# Shaping a minibinder for a putative restriction endonuclease domain

The target is a bacterial putative restriction endonuclease domain-containing protein, and the binder is a 65-residue, three-helix minibinder. Every structure and binding outcome here is a computer prediction, not a measurement.

Target sequence: MHWARQSKSVDDYLEGELSSDVRHEYVDGEVYAMVGASDRHGLIAGNLHSALNLRLPDRCQVFMADMKVRIQAAERDIFYYPDVLVSCDPGDRERYYRERPCLVVEVLSPHTERLDRFEKSLFYRQLDALEEYVLVAQDYRQVEVFRRADQWQAIKYTEGTVPLRSVDLTVTLDEVYRRTGR

Starting design: MKEKRIKRVLKIIFKAFKEKGLIENIYKFFEKLLEDFKEDSTDKEDFEEFKKIFEEVLKEVEEER

Here is the predicted structure of the unmutated complex.
């Protein structure tokens, strides 16, 4: 049997994600299966989630790994699963995704393709509410912060503290890398 | 497969930035990406492929309007 492939609607994507054993990213009708993460990746994401969760005001919600972000660009829908996201907007309360995070964190895999970093950096910047985008290295101590207020110019932190101005908090690299052996 | 996703992604991004009058931001970000590729010589083959795709999509988006 021959038939043309059809793009998957947003509603069908969201429904499929409820029952799928594998998470998928969604880009304008196409779905892309995600692969599993390393133990160090999970530790870093968990360390950041825990540090934020303890200190954020009640209006803010922090999610790790399983909450989607919906991005609309050029009237197209894109969904990603960031490693950590924070939304402090009380109107941002869809059950299965957020649309207005102020902070997004991605933990880099050891051989993350530069194209994946490029794609996500550009799409996340389409979120009007996003103030900070953070990239965390796995294999060495480095946190890169891109801030809307700095025209998305990267600032690298390799020791000491990292200010997260979007949420008015500071984390330390020791907190980020705790138990990773870094 | 990766090329198909990259083209779709770039087309959406370029159109979104073009519609907002922010196409210069795309060029600036691309220049930074090129600098990163220069510092990592192990990615030269991926860089040439990405550059080709980037230029093709940019041309398509500019010519559609």
């Amino acid at each position: 049997m021959h038939w043309a492939r059809q793009s998957k609607s947003v509603d069908d994507y969201l429904e499929g994600e409820l029952s799928s054993d594998v998470r998928h990213e969604y880009v304008d009708g196409e779905v892309y299966a995600m692969v599993g993460a390393s133990d160090r990746h999970g530790l870093i994401a968990g360390n950041l989630h825990s540090a934020l969760n303890l200190r954020l005001p009640d209006r803010c919600q922090v999610f790790m790994a399983d909450m989607k972000v919906r991005i609309q660009a050029a009237e197209r829908d894109i969904f990603y699963y960031p490693d950590v996201l924070v939304s402090c907007d009380p109107g941002d309360r869809e059950r299965y995704y957020r649309e207005r995070p102020c902070l997004v964190v991605e933990v880099l895999s050891p051989h993350t393709e530069r194209l994946d970093r490029f794609e996500k950096s550009l799409f996340y910047r389409q979120l009007d509410a996003l103030e900070e985008y953070v990239l965390v290295a796995q294999d060495y101590r480095q946190v890169e912060v891109f801030r809307r207020a700095d025209q998305w110019q990267a600032i690298k932190y390799t020791e000491g503290t990292v200010p997260l101005r979007s949420v008015d908090l500071t984390v330390t690299l020791d907190e980020v890398y705790r138990r990773t052996g870094r | 497969m990766k090329e198909k996703r990259i083209k779709r992604v770039l087309k959406i991004i370029f159109k979104a930035f073009k519609e907002k009058g922010l196409i210069e931001n795309i060029y600036k970000f691309f220049e930074k990406l090129l600098e990163d590729f220069k510092e990592d010589s192990t990615d030269k083959e991926d860089f040439e492929e990405f550059k080709k795709i980037f230029e093709e999509v940019l041309k398509e988006v500019e010519e559609e309007r």

The binder's first helix lies across the target's strands and a neighboring helical face. Its Val9, Ile12 and Ile13 gather around the target's Phe123, while its Arg5 and Arg8 pair with acidic residues nearby. From the second helix, Phe29 and Leu33 cover the target's Phe118, and Phe37 and Asp40 meet the target's Arg114. The third helix contributes Phe50.

Each round makes replacements in the running best, initially the starting design, and is compared with it.

## Round 1: What does Ala16Phe + Lys32Thr + Asp40Glu do?

Prediction: This design is expected to be a weaker binder, so the starting design stays.

In the first helix, Ala16 rests on the target's Ala73, whereas the bulkier Phe16 meets its Ala74 and Gln126. Binder Lys20 loses its hydrogen bond to that glutamine, possibly through crowding. The longer Glu40 moves its salt bridge from the target's Arg114 to Arg117, and binder position 32 remains peripheral. No single replacement can be blamed.

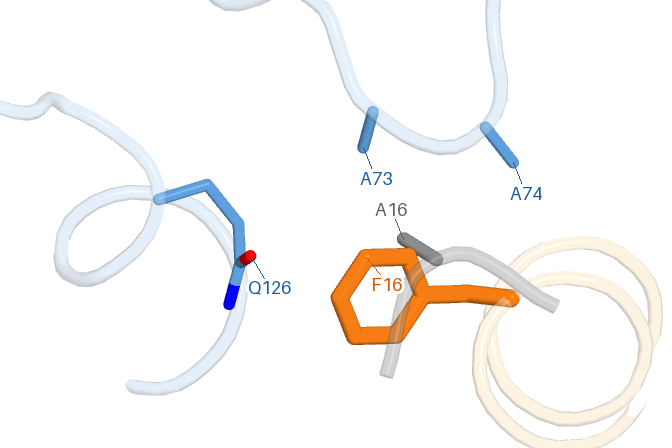
Ala16Phe beside the target's Ala73, Ala74 and Gln126, with the old side chain gray, the new one orange and target residues blue. Throughout, dashed lines are the polar contacts of just the one model drawn; a bond that most other predictions lack is treated as absent in the text.

## Round 2: How does Val9Ala + Leu10Pro fare?

Prediction: Predicted affinity falls, and the pair is dropped.

Ala9 touches the target's Glu119 and Phe123 as valine did, with less surface to offer. Pro10 reaches the target's Leu122, but proline lacks the backbone NH that a helix relies on. Distortion of the first helix could explain why binder Arg5 loses its salt bridges to the target's Glu25 and Glu119.

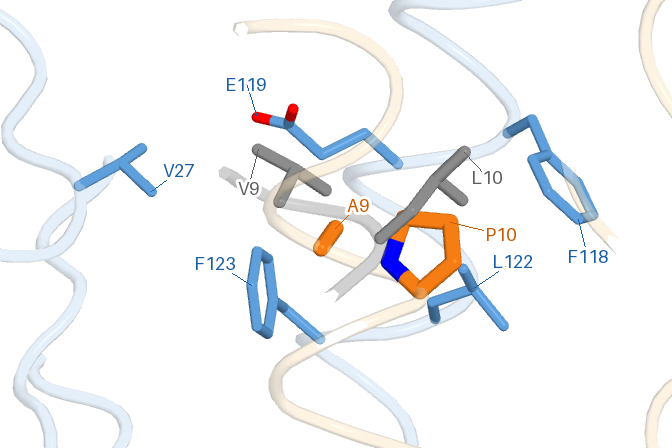
Val9Ala + Leu10Pro with the target's Phe118, Glu119, Leu122 and Phe123.

## Round 3: Does Lys2Leu + Leu58Lys change anything?

Prediction: Predicted affinity holds about level, leaving the starting design in place.

Leu2 cannot keep lysine's salt bridge to the target's Glu113, and position 58, in the third helix, makes no lasting contact either way. Binder Asp40 also lets go of the target's Arg114. Neither charge pair appears essential here.

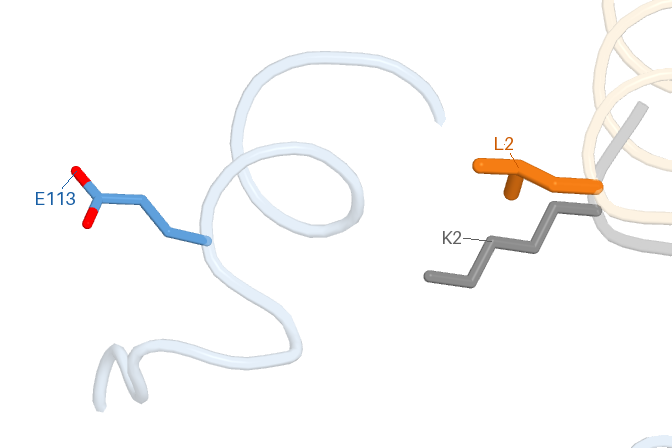
Lys2Leu near the target's Glu113.

## Round 4: What comes of Val9His + Ile13Met + Phe17Thr?

Prediction: A weaker binder is expected, and none of these is kept.

His9 adds a hydrogen bond to the target's Glu119, but puts a polar ring against its Phe123. Met13 keeps isoleucine's partners, the target's Leu122 and Phe123. The small Thr17 only grazes the target's Gln126, where phenylalanine packed, and binder Lys20 loses its hydrogen bond there. The new polar contact may not repay the poorer nonpolar fit.

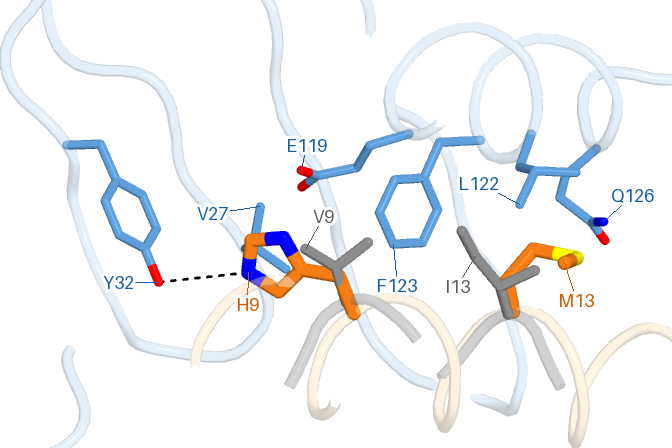
Val9His + Ile13Met among the target's Glu119, Leu122, Phe123 and Gln126.

## Round 5: What is the effect of Ile26Met + Lys32Asn?

Prediction: Predicted affinity drops, so the starting design remains.

Neither second-helix position has a firm hold on the target before or after. Yet the binder shifts, its Lys20 leaving the target's Gln126 and its Phe29 leaving Arg125. The cause may be indirect, such as altered core packing or asparagine's low helix propensity.

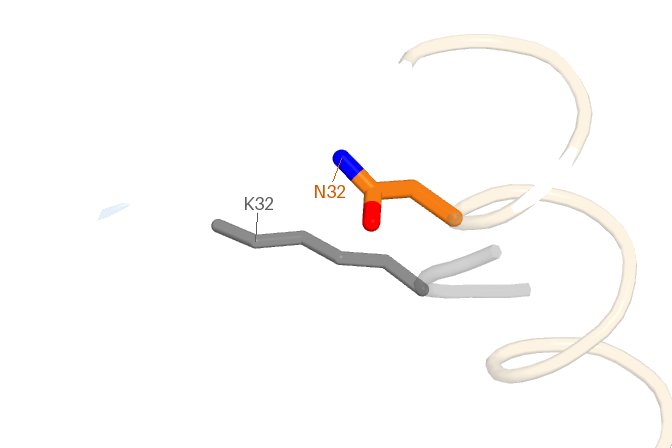
Lys32Asn, with the old binder laid onto the new pose and no target residue close enough to draw.

## Round 6: Where does Phe29Leu + Leu33Met lead?

Prediction: The design is expected to bind about as well as before and is not adopted.

Phe29 spans the target's Phe118, Leu122 and Arg125, while the smaller Leu29 retains only Leu122. Met33 takes over leucine's contact with the target's Phe118. This patch seems to tolerate different hydrophobic shapes.

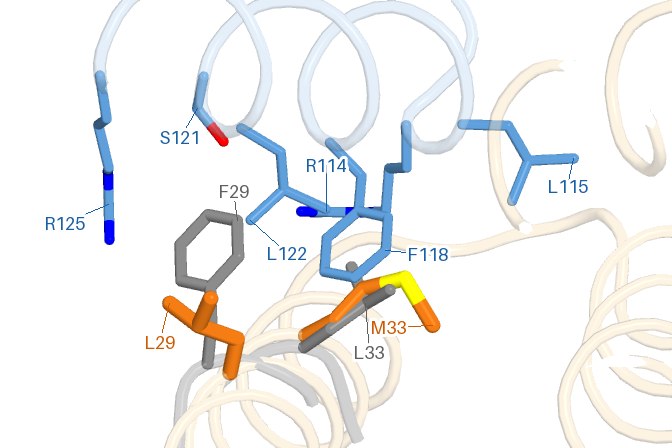
Phe29Leu + Leu33Met facing the target's Phe118, Leu122 and Arg125.

## Round 7: What happens with Lys2Leu + Asp40Ser?

Prediction: Predicted affinity falls, and both replacements are discarded.

Leu2 again gives up the target's Glu113. Uncharged Ser40 loses the salt bridge to the target's Arg114 and lies against Arg117. Since Lys2Leu was tolerated in round 3, suspicion falls on serine, but that round lost the same salt bridges, so they alone do not explain the result.

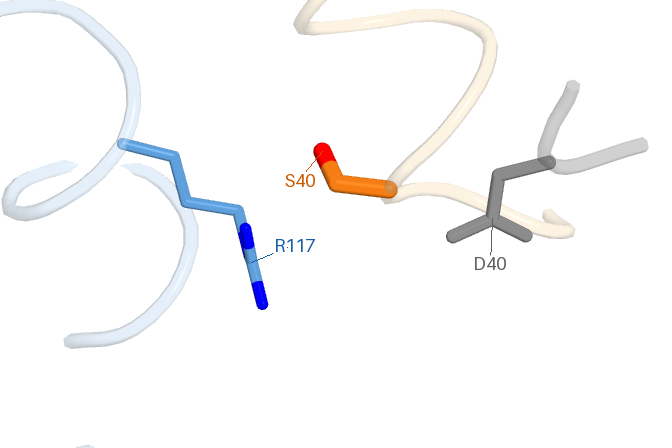
Asp40Ser near the target's Arg117, with the old binder laid onto the new pose.

## Round 8: How does Ile13Leu + Leu33Phe compare?

Prediction: This design is expected to be a stronger binder and becomes the running best.

Leu13 keeps isoleucine's contacts with the target's Leu122 and Phe123, and leucine generally suits a helix better. Where Leu33 touched only the target's Phe118, Phe33 also reaches Arg114 and Leu115. Binder Phe30 now settles on the target's Phe118 too. Fuller coverage of this nonpolar face is a plausible reason, though the replacements share the credit.

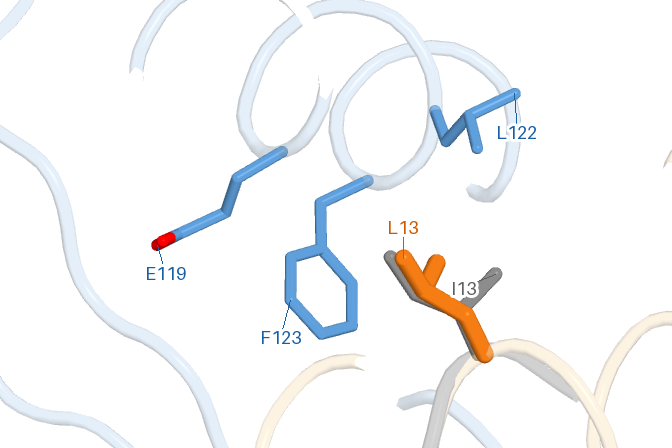
Ile13Leu against the target's Glu119, Leu122 and Phe123.

## Round 9: What does Lys15Gln + Phe37Gln bring?

Prediction: There is little change in predicted affinity, and the round 8 design stands.

Gln15 packs against the target's Ala74, which lysine merely brushed. Gln37 stays against the target's Arg114 and adds a hydrogen bond. Arginine has a greasy stem and a polar tip, which may let it accept either a ring or an amide.

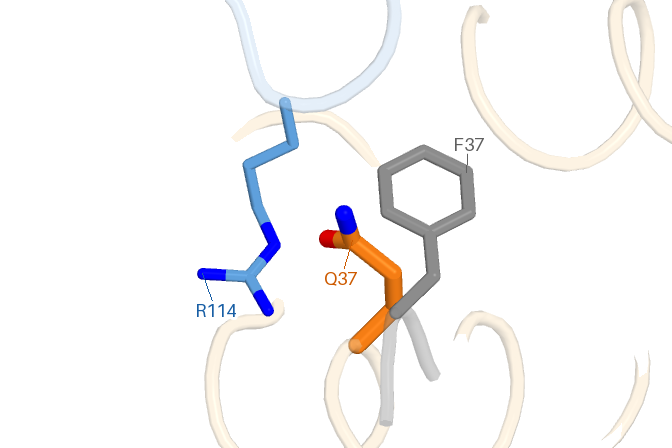
Phe37Gln next to the target's Arg114.

## Round 10: What follows from Phe37Ala + Asp40Ser?

Prediction: Binding is expected to be much the same, so the running best is unchanged.

Ala37 scarcely reaches the target's Arg114, and Ser40 trades aspartate's salt bridge for a hydrogen bond to it. Asp40Ser is thus tolerable in this setting, unlike in round 7. Perhaps binder Phe33, now lying on that arginine, makes these contacts less important.

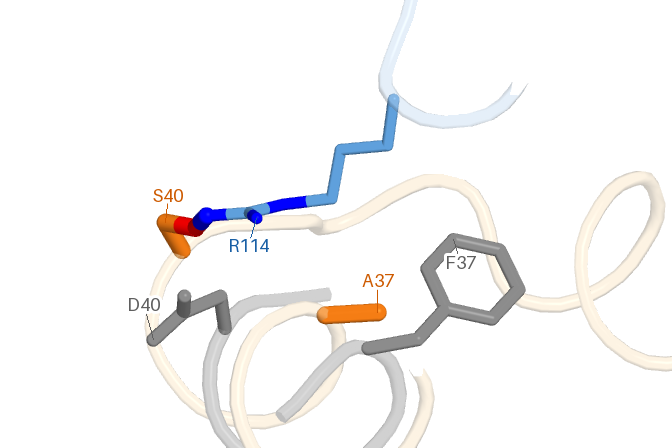
Phe37Ala + Asp40Ser around the target's Arg114.

## Round 11: How does Arg8Met + Glu19Gln + Phe37Trp perform?

Prediction: Predicted affinity rises, and all three replacements carry forward.

Met8 keeps arginine's packing on the target's Val27, Asp28 and Glu30 without its salt bridges or backbone hydrogen bond, while binder Lys4 picks up Glu30. Gln19 hydrogen-bonds to the target's Glu75, which glutamate's negative charge would tend to repel. The larger Trp37 extends from the target's Arg114 to Leu115. Any of these could contribute.

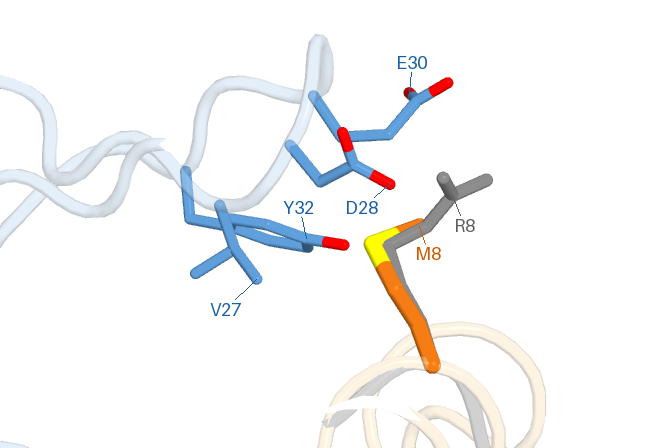
Arg8Met over the target's Val27, Asp28, Glu30 and Tyr32.

## Round 12: What does Gln19His + Lys20Val + Phe50Met do?

Prediction: A much weaker binder is expected, and the round 11 design stays.

His19 drops the hydrogen bond to the target's Glu75. Lys20 had been bonding to the target's Gln126 backbone and pairing with its Asp128, and short, nonpolar Val20 can do neither. Met50 still touches the target's Leu115, as phenylalanine did. Losing the polar hold at this end of the first helix probably matters, though no replacement is isolated.

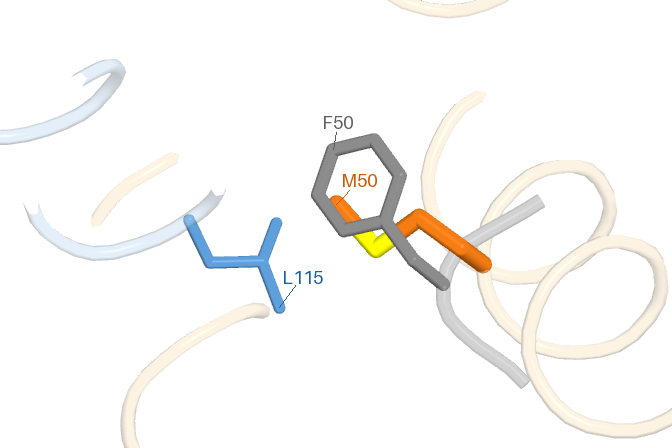
Phe50Met beside the target's Leu115.

## Round 13: What comes of Gln19Ile + Phe30Met?

Prediction: Predicted affinity climbs, making this the running best.

Ile19 exchanges the hydrogen bond to the target's Glu75 for nonpolar contact with its Ala74. Flexible Met30 stays on the target's Phe118. Either could help. The bond to Glu75 appears dispensable, which makes binder Lys20 a likelier explanation for round 12.

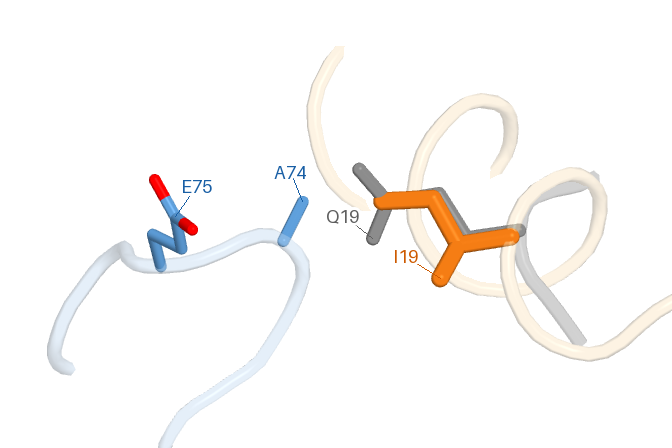
Gln19Ile by the target's Ala74 and Glu75.

## Round 14: How does Thr42Glu + Glu60Gln fare?

Prediction: Predicted affinity falls sharply, and the pair is set aside.

In the loop after the second helix, Thr42 hydrogen-bonds to the target's Arg114, but Glu42 finds no stable partner despite its complementary charge. Position 60, in the third helix, stays off the target. Farther away, binder Lys15 and Ile19 leave the target's Ala74. The local changes hardly account for so large a drop.

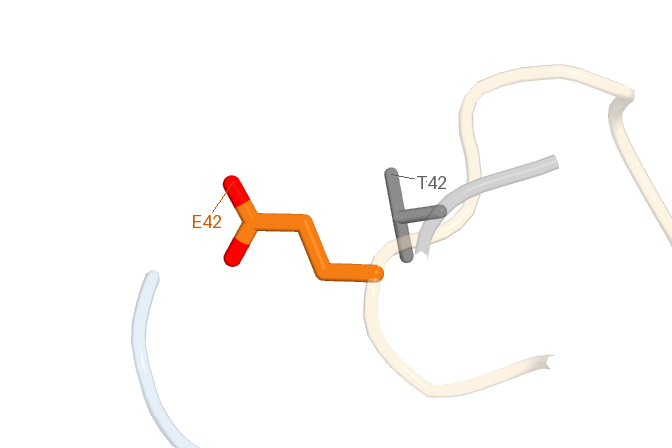
Thr42Glu, with the old binder laid onto the new pose and no target residue near enough to draw.

## Round 15: What is the effect of Lys15Arg + Met30Tyr?

Prediction: The design is expected to be about as strong a binder, so round 13 keeps its place.

Arg15 only skims the target's Ala74, where lysine packed, and Tyr30 replaces methionine on the target's Phe118. Binder position 30 has now made that contact with phenylalanine, methionine and tyrosine, suggesting room for several large side chains.

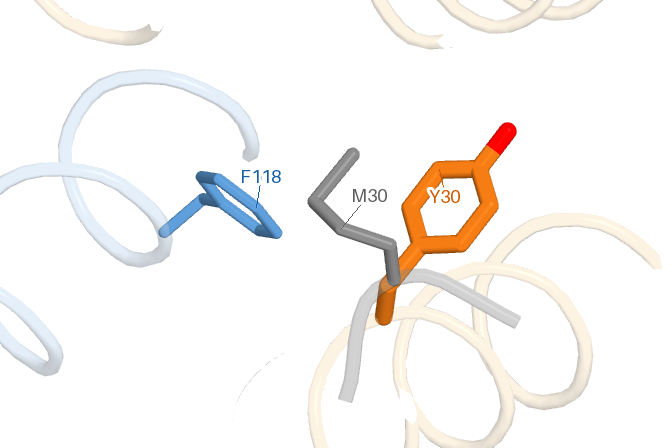
Met30Tyr against the target's Phe118.

## Round 16: What happens with Met1Gly + Thr42Glu?

Prediction: Predicted affinity barely moves, and the running best stays.

The binder's first residue has no lasting target contact in either form. Glu42 again loses the hydrogen bond to the target's Arg114, this time without apparent cost. Round 14's drop may therefore reflect Glu60Gln or that particular combination.

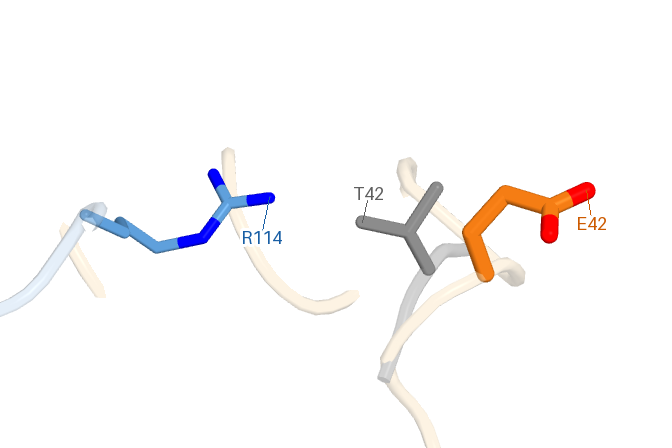
Thr42Glu near the target's Arg114.

## What this target wants

The overall best is the round 13 design, expected to bind far more strongly than the start, with a confidently predicted interface. It carries Arg8Met + Ile13Leu + Glu19Ile + Phe30Met + Leu33Phe + Phe37Trp.

Final design: MKEKRIKMVLKILFKAFKIKGLIENIYKFMEKFLEDWKEDSTDKEDFEEFKKIFEEVLKEVEEER

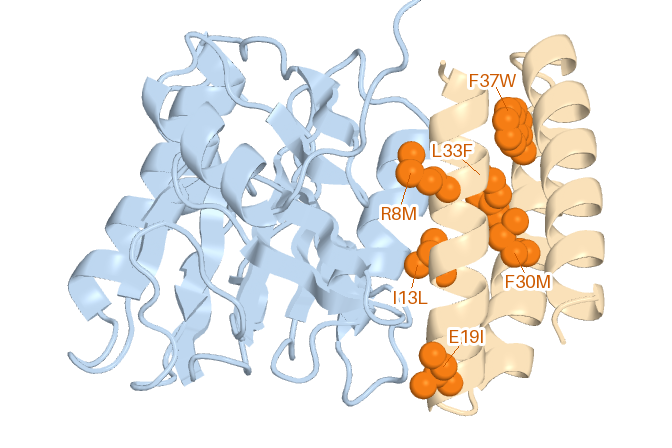
The final complex, target pale blue and binder pale orange, with side chains that differ from the start as orange spheres.

The predictions favor broad nonpolar coverage of the target's helical face. Binder Val9, Ile12 and Leu13 surround its Phe123, while Phe29, Met30, Phe33, Trp37 and Phe50 cover the stretch containing its Leu115, Phe118 and Leu122. Large hydrophobic side chains suit this second group, although position 37 tolerates smaller ones. On the target's strands and loops, the favored design places Met8 over Val27, a small Ala16 on Ala73 and Ile19 on Ala74.

At the rim, the predictions favor keeping positive charges: binder Arg5 for the target's Glu25 and Glu119, and especially Lys20 for its Gln126 and Asp128. The polar contacts of binder positions 2, 8, 40 and 42 look more negotiable.

Choices to avoid, each seen only in combination, include proline within the first helix, alanine or histidine at binder position 9, bulk at 16, threonine at 17 and valine at 20. Even replacements away from the interface deserve care, since they can accompany a shifted pose and lower predicted affinity.